Researcher: What is the target, and where does the binder sit?

Modeller: It is a cytoplasmic protein from Kocuria, or possibly one domain of it. The site consists largely of the target's loops, with aromatic and other nonpolar side chains alongside charged ones. Structures and outcomes here are computed, not measured: each effect reflects how a structure prediction model rates the interface.

Researcher: The target sequence is MDGEQIQDYAASVAAELPSAEKDFPFGDETTVYRVAGKIFILVASPYGRPLVNLKVDPEHSVALRQTVAGIEPGWHMNKKHWISLAGSEQITEDLVTELVHESYELIVESLPRKNRPVEYRFRAD

The starting design, a 64-residue minibinder, is GPFDLDEFINSVDYGDENDEAVLMAYILLERLASGDTRYFSREEMLERLAEATAKLQAYAAAHA

Backbone model:
């Protein structure tokens, strides 16, 4: 997928997740989606280069960055916990769906159960 | 403590609560350097940058 295709698809997946809220805390050139006030996806195009930032387990981050072209350390975020998706033939809709869900679930799991979306309040950790 | 934002984001485990403060600091540093006042005035950028930096520095000090 090219970078703009990744951005559009990732945003469409993020928008459907429980209690996901779209925001523009830095102005309308940078979009975030939040759950319970915490960012789980960032959509930005620094210097005209379309990117999507996602949270990921550190071990999975290392593996992805080593094996998938277009996956990089997270732009302007913690390089251990965040990746950036850039345009690449190796990045597919299925992979983007998986990674958006992983990011969302990592943020939700960090919340006290009472603060989680109702769909996640009674799940085993 | 973090006196360098790049060092902070690569070496400190700052948790989810600081992700937006890190983003704000980087974005405002770039906009101040380029003179981009489309979204915030220069004075507001300096104020918000100081607030974000102070939060990150306090976190680093508390978790050193």
């Amino acid at each position: 997928m090219d970078g703009e295709q990744i951005q559009d698809y990732a945003a469409s997946v993020a928008a459907e997740l429980p209690s996901a809220e779209k925001d523009f805390p830095f102005g309308d050139e940078t979009t975030v989606y939040r759950v319970a006030g915490k960012i789980f996806i960032l959509v930005a195009s620094p210097y005209g280069r379309p990117l999507v930032n996602l949270k990921v387990d550190p071990e999975h981050s290392v593996a992805l960055r080593q094996t998938v072209a277009g996956i990089e350390p997270g732009w302007h975020m913690n390089k251990k916990h965040w990746i950036s998706l850039a345009g690449s033939e190796q990045i597919t809709e299925d992979l983007v769906t998986e990674l958006v869900h992983e990011s969302y679930e990592l943020i939700v799991e960090s919340l006290p159960r009472k603060n989680r979306p109702v769909e996640y309040r009674f799940r085993a950790d | 403590g973090p006196f360098d934002l790049d060092e902070f984001i690569n070496s400190v485990d700052y948790g989810d609560e600081n992700d937006e403060a890190v983003l704000m600091a980087y974005i405002l540093l770039e906009r101040l350097a380029s003179g981009d006042t489309r979204y915030f005035s220069r004075e507001e950028m300096l104020e918000r940058l100081a607030e974000a930096t102070a939060k990150l520095q306090a976190y680093a000090a508390a978790h050193a």

How do they meet?

Modeller: The binder's second helix lies across target F26, H76, M77 and W82. The loop before it reaches target N78, and the loop after it meets target residues 26 to 29. Each trial changes the parent sequence, meaning the best binder so far.

Researcher: The first trial makes V12I, Y14R and M24Y. What happens?

Modeller: Predicted affinity is about the same, so the parent sequence stays. Binder loop positions 12 and 14 lose their hydrogen bonds to target N78, while Y24 rests against target F26 as methionine does. A new salt bridge from binder D19 to target K55 may help offset the losses.

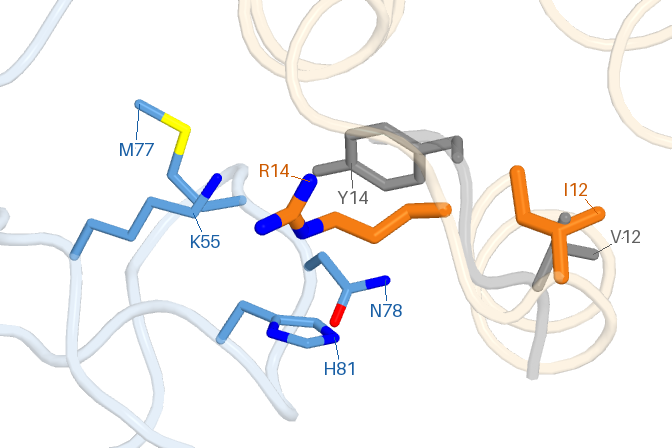
Y14R and V12I near target K55, M77, N78 and H81, with old side chains gray, new ones orange and target residues blue. Only one of the repeated predictions is pictured each time, with dashes for its possible hydrogen bonds; some don't hold up in repeat predictions, and the text doesn't count them.

Researcher: What about I9L, Y14K and Y39R?

Modeller: That design comes out behind in the prediction. L9 and K14 lack the original hydrogen bonds to target N78. Binder Y39 lies along target G27 and E29 and hydrogen-bonds to D28, whereas arginine only grazes target F26. Loosening both binder loops together is a plausible cause.

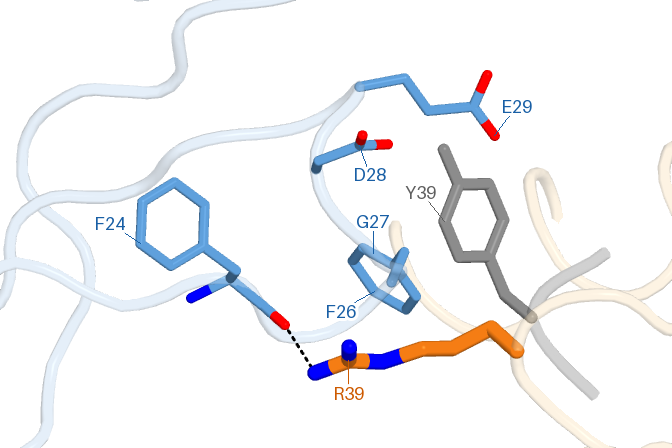
Y39R beside target F26, G27, D28 and E29.

Researcher: And L23N, E30L and F40L?

Modeller: Predicted affinity decreases sharply. Binder L23 nestles among target F26, L42, H76 and M77. Asparagine hydrogen-bonds to the H76 backbone but gives up much of that nonpolar contact. L30 cannot make glutamate's hydrogen bond to target H76, and L40 falls short of target F26. Any of these losses could contribute.

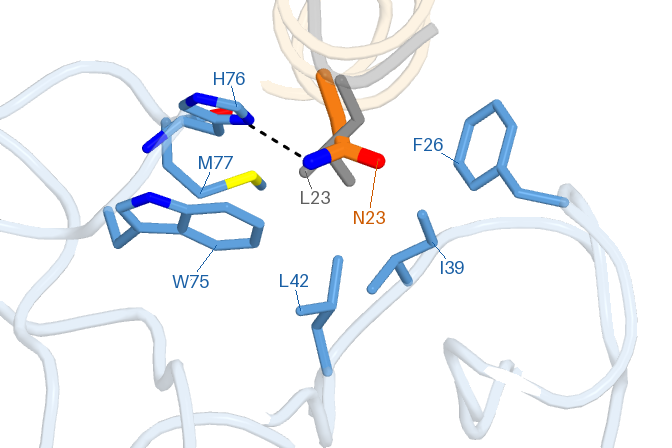
L23N among target F26, L42, H76 and M77.

Researcher: How do V12T, Y26G and L29K fare?

Modeller: They come out ahead in the prediction, giving a new parent sequence. T12 keeps the backbone hydrogen bond to target N78, glycine removes most of binder position 26's contact with target H76, and position 29 stays off the interface. Binder I9 also loses its bond to N78, so the contacts do not explain the gain.

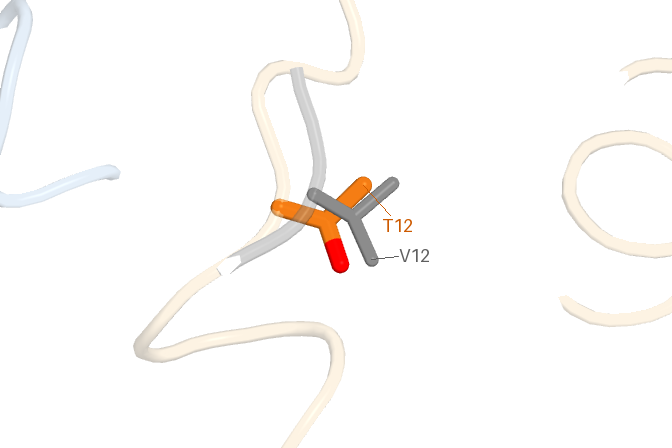
V12T, with no target residue close enough to be drawn.

Researcher: What follows from D13N, Y14K and E20M?

Modeller: Predicted affinity decreases. N13 loses the hydrogen bond to target H81, and K14 lets go of target N78. In the second helix, M20 touches target F26 and I39 but has no charge to pair with target R34. The extra nonpolar contact apparently does not make up for the lost polar ones.

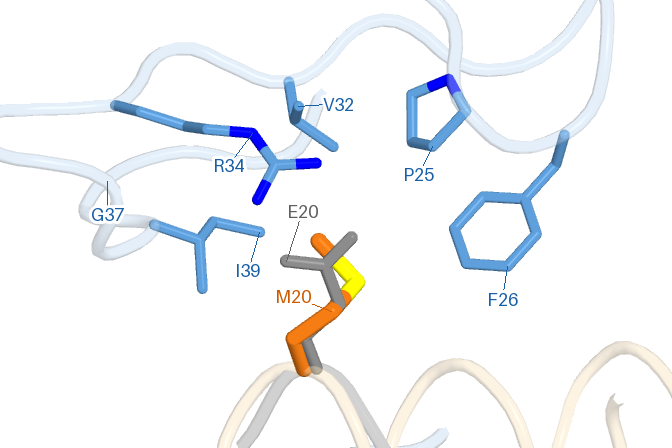
E20M near target F26, R34 and I39.

Researcher: Suppose the changes are D19E, V22A and G26A.

Modeller: The prediction is essentially level, and the parent sequence stands. E19 preserves the hydrogen bond to target W82, and its longer side chain also reaches target M77 and the N78 backbone. A22 skims target H76 as valine does, while A26 sits more closely against it. Added contact does not always improve a prediction.

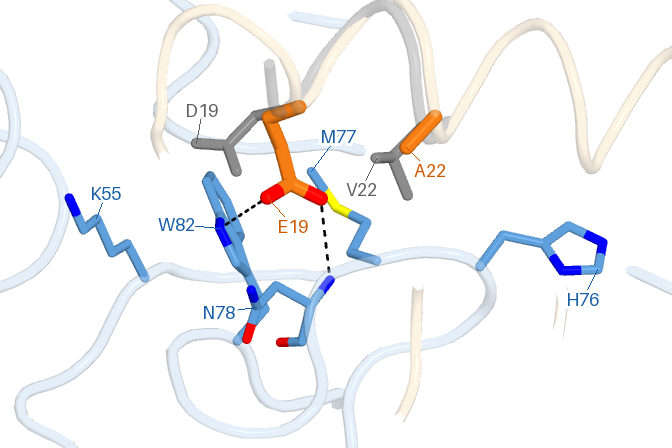
D19E and V22A near target H76, M77, N78 and W82.

Researcher: What do I9V, Y39H and F40Y do?

Modeller: The design falls behind in the prediction. Binder H39 shifts from target E29 toward F26 and hydrogen-bonds to the G27 backbone. Y40 trades its contact with target F26 for a hydrogen bond to the P25 backbone, and V9 merely brushes target M77. These rings may fit the target loop less well, though binder T12 also loses its bond to target N78.

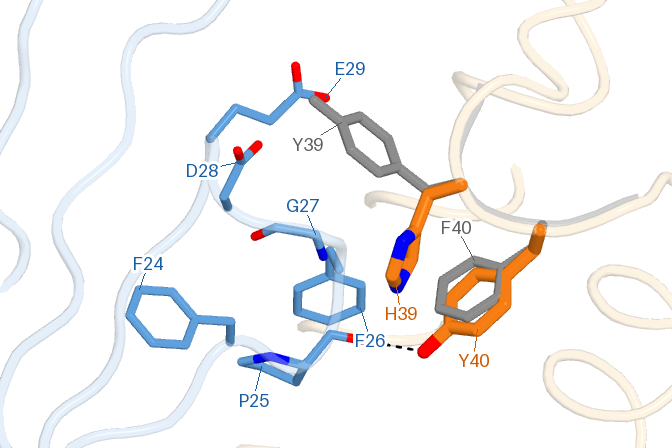
Y39H and F40Y beside target P25, F26, G27 and E29.

Researcher: Now take I9V with D16E and R31G.

Modeller: There is a large decrease in predicted affinity. Binder D16 pairs with target K38 and K55 and hydrogen-bonds to S110, and glutamate keeps all but K38. Glycine at 31 removes the arginine that hydrogen-bonds to the backbone of target F26. Position 9 has no lasting contact either way, so the second-helix changes are the likelier causes.

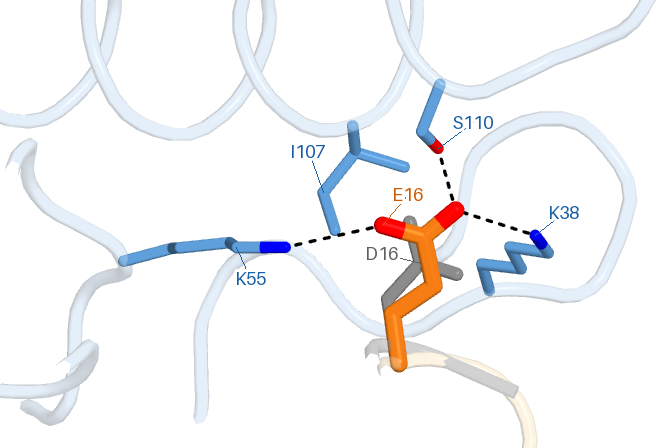
D16E near target K38, K55 and S110.

Researcher: How about M24R, R48S and H63N?

Modeller: Predicted affinity increases, and this becomes the parent sequence. R24 lies against target F26 as methionine does, presumably using the nonpolar stretch of its side chain. In the third helix, S48 gives up a faint contact with target P25, and position 63 remains away from the target. The contacts offer no clear reason for the improvement.

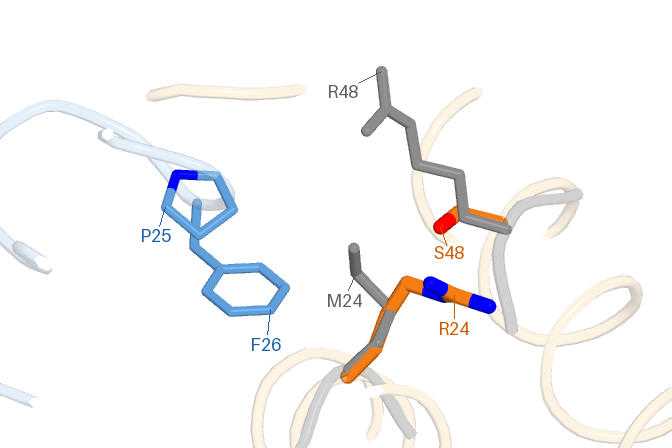
M24R and R48S near target P25 and F26.

Researcher: What comes of I27F, Y39F and F40L?

Modeller: This design ends up far behind in the prediction. Binder F27 still meets target F26 and W75, but exchanges H76 for T30. Without tyrosine's hydroxyl, F39 cannot hydrogen-bond to target D28 and E29, and L40 again loses target F26. That suggests the hydroxyl and the neighboring ring matter, although neither is changed alone.

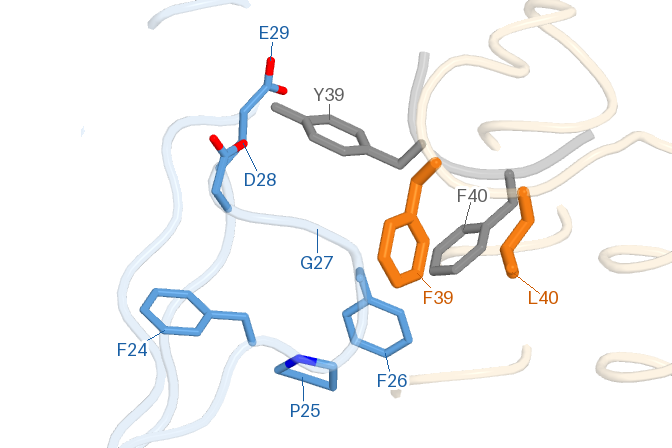
Y39F and F40L beside target F26, G27, D28 and E29.

Researcher: And R24M, G26K and M45Q?

Modeller: Predicted affinity goes down. The restored M24 still touches target F26, binder K26 leans against target H76, and position 45 stays clear. Elsewhere, binder D16 loses its salt bridge to target K38. The result could favor arginine at 24 or a small residue at 26, but it cannot separate them.

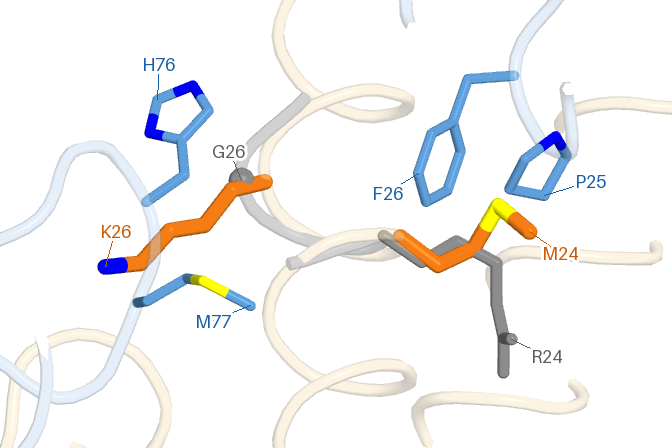
R24M and G26K near target P25, F26, H76 and M77.

Researcher: What is the effect of Y14Q, D19N and R31W?

Modeller: A steep decrease in predicted affinity. Q14, N19 and W31 stay in touch with target N78, W82 and F26 respectively, yet each loses its hydrogen bond to that partner. The salt bridge from binder D16 to target K38 goes too. Filling the space seems insufficient without the right polar groups.

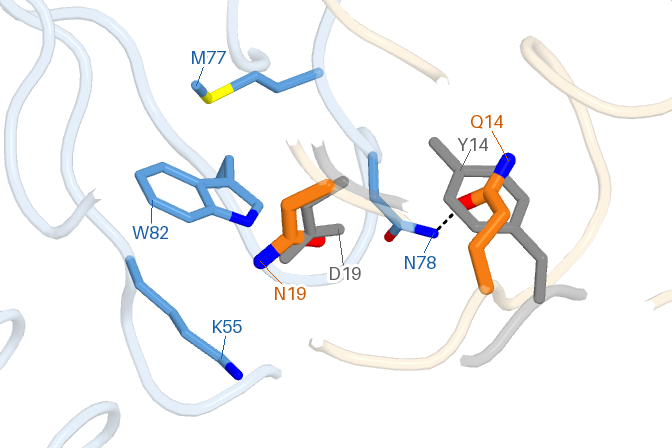
D19N and Y14Q near target K55, M77, N78 and W82.

Researcher: Consider E20V, L23D and I27V.

Modeller: The design comes out far behind, and the prediction cannot place it reliably on the target, so its new contacts are unknown. In the parent sequence, E20 pairs with target R34, while L23 and I27 cover the nonpolar surface around target F26. Removing that pairing, shrinking position 27 and introducing a charge at 23 probably undermine the center of the interface.

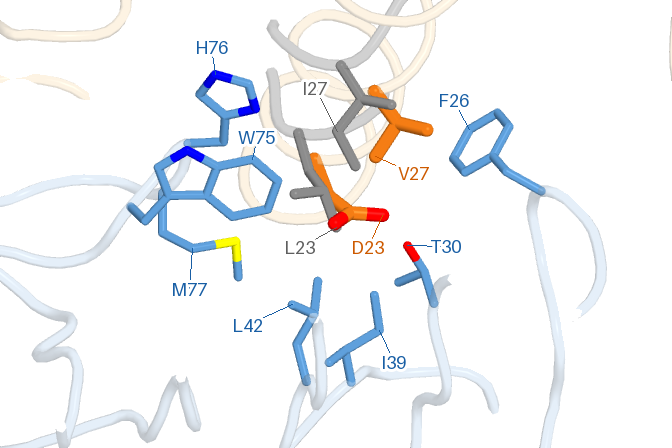
L23D and I27V with target F26, L42, W75, H76 and M77.

Researcher: What about E20D, L23F and F40H?

Modeller: Predicted affinity decreases greatly. D20 retains the salt bridge to target R34, and F23 extends leucine's contacts to target T30, W75 and H76. H40, however, loses target F26. That loss may be responsible, or the ring at 23 may be too bulky despite its wider reach.

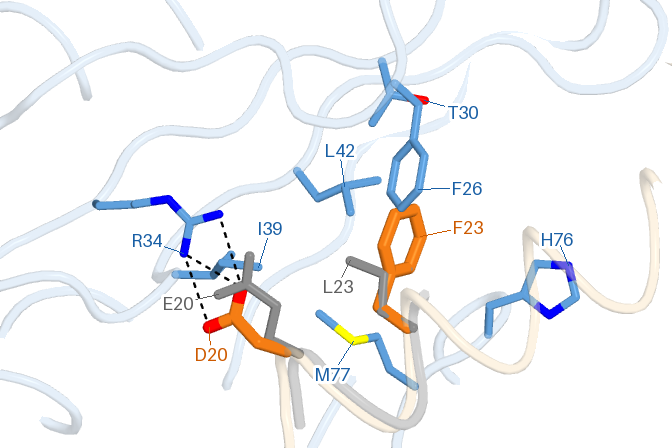
L23F and E20D near target F26, R34, L42, H76 and M77.

Researcher: How do D19Y, E30S and Y39R turn out?

Modeller: Far behind in the prediction. Y19 spreads toward target K38 and I39 but loses the hydrogen bond to W82, and binder D16 loses its bridge to K38. Binder S30 hydrogen-bonds to target Y47, which glutamate simply rests against. Binder R39 forms salt bridges with target D28 and E29 this time. Those pairings look attractive, but may be outweighed by disruption around position 19.

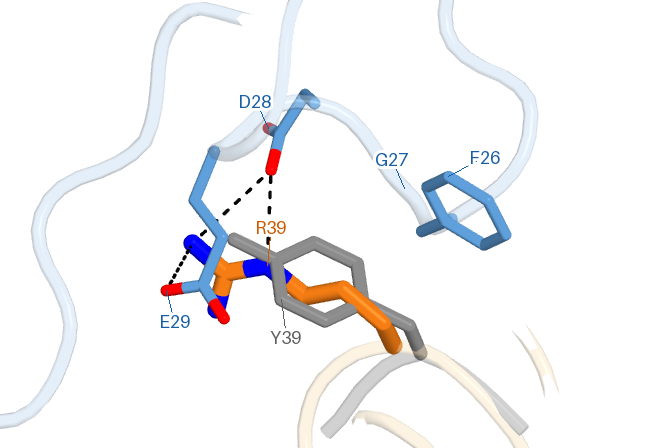
Y39R beside target F26, G27, D28 and E29.

Researcher: And T12D, E30A and Y39N?

Modeller: Predicted affinity drops a long way. D12 stays against target K80 but loses the backbone hydrogen bond to N78. A30 no longer reaches target Y47. Binder N39 keeps target G27 and a hydrogen bond to E29, but not the one to D28. The decrease may reflect losses accumulating across the site.

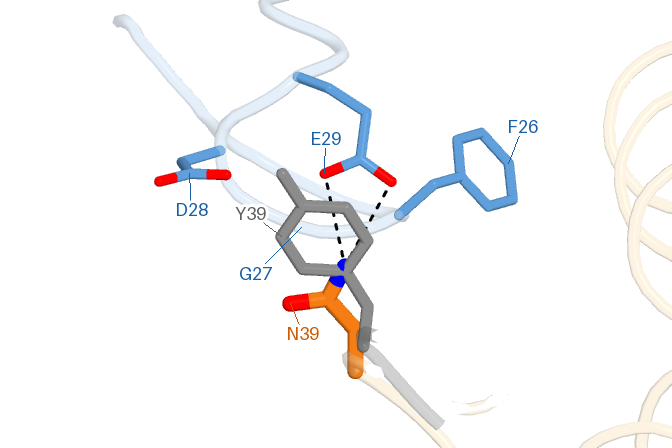
Y39N beside target G27, D28 and E29.

Researcher: What happens with N18M, L56M and Q57E?

Modeller: Predicted affinity increases, making this the parent sequence. Position 18 in the second helix and positions 56 and 57 in the third have no persistent target contact before or after. Methionine and glutamate suit helices, so the binder's own fold might benefit, but the contacts cannot account for the gain.

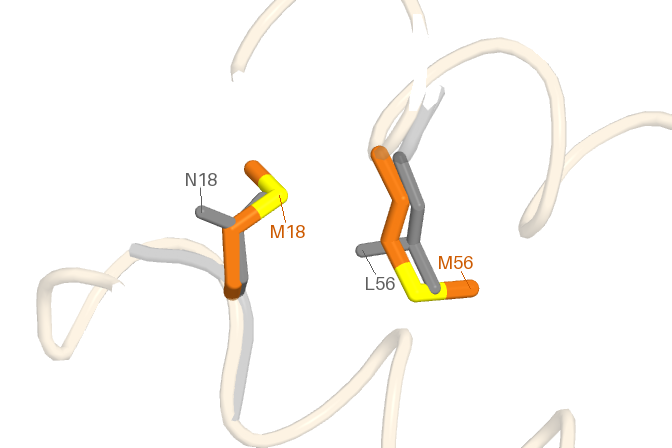
N18M and L56M, with no target residue close enough to be drawn.

Researcher: Which design is best overall?

Modeller: That one. It comes out far ahead of the start in the prediction, with a confidently modelled interface, and carries V12T, N18M, M24R, Y26G, L29K, R48S, L56M, Q57E and H63N.

Its sequence is GPFDLDEFINSTDYGDEMDEAVLRAGILKERLASGDTRYFSREEMLESLAEATAKMEAYAAANA

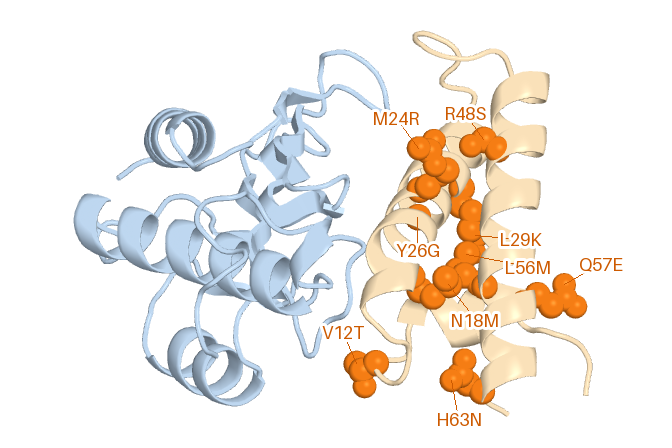
The whole final complex, with the target pale blue, the binder pale orange and side chains that differ from the start as orange spheres.

Researcher: So what does this target want from a binder?

Modeller: The predictions favor a helix with medium-sized nonpolar side chains at its center: binder L23 against target F26, L42 and M77, and binder I27 against target F26 and W75. Binder R24, R31 and F40 also surround target F26, with R31 hydrogen-bonding to its backbone.

Around that center, they favor acidic binder residues: D16 for target K38, K55 and S110, aspartate or glutamate at 19 for target W82, E20 for target R34, and E30 near target H76. In the loops, binder T12 and Y14 hold target N78, though a design with arginine at 14 holds level. Binder R38 and the Y39 hydroxyl serve the acidic target loop at D28 and E29. Binder position 26 can be small.

The predictions discourage polar or bulky replacements at binder position 23, loss of the acids, and replacement of R31, Y39 or F40. Since the changes come in groups, these preferences are inferences. The predicted gains all come from preserving this central set of contacts while changing its edges and positions outside it.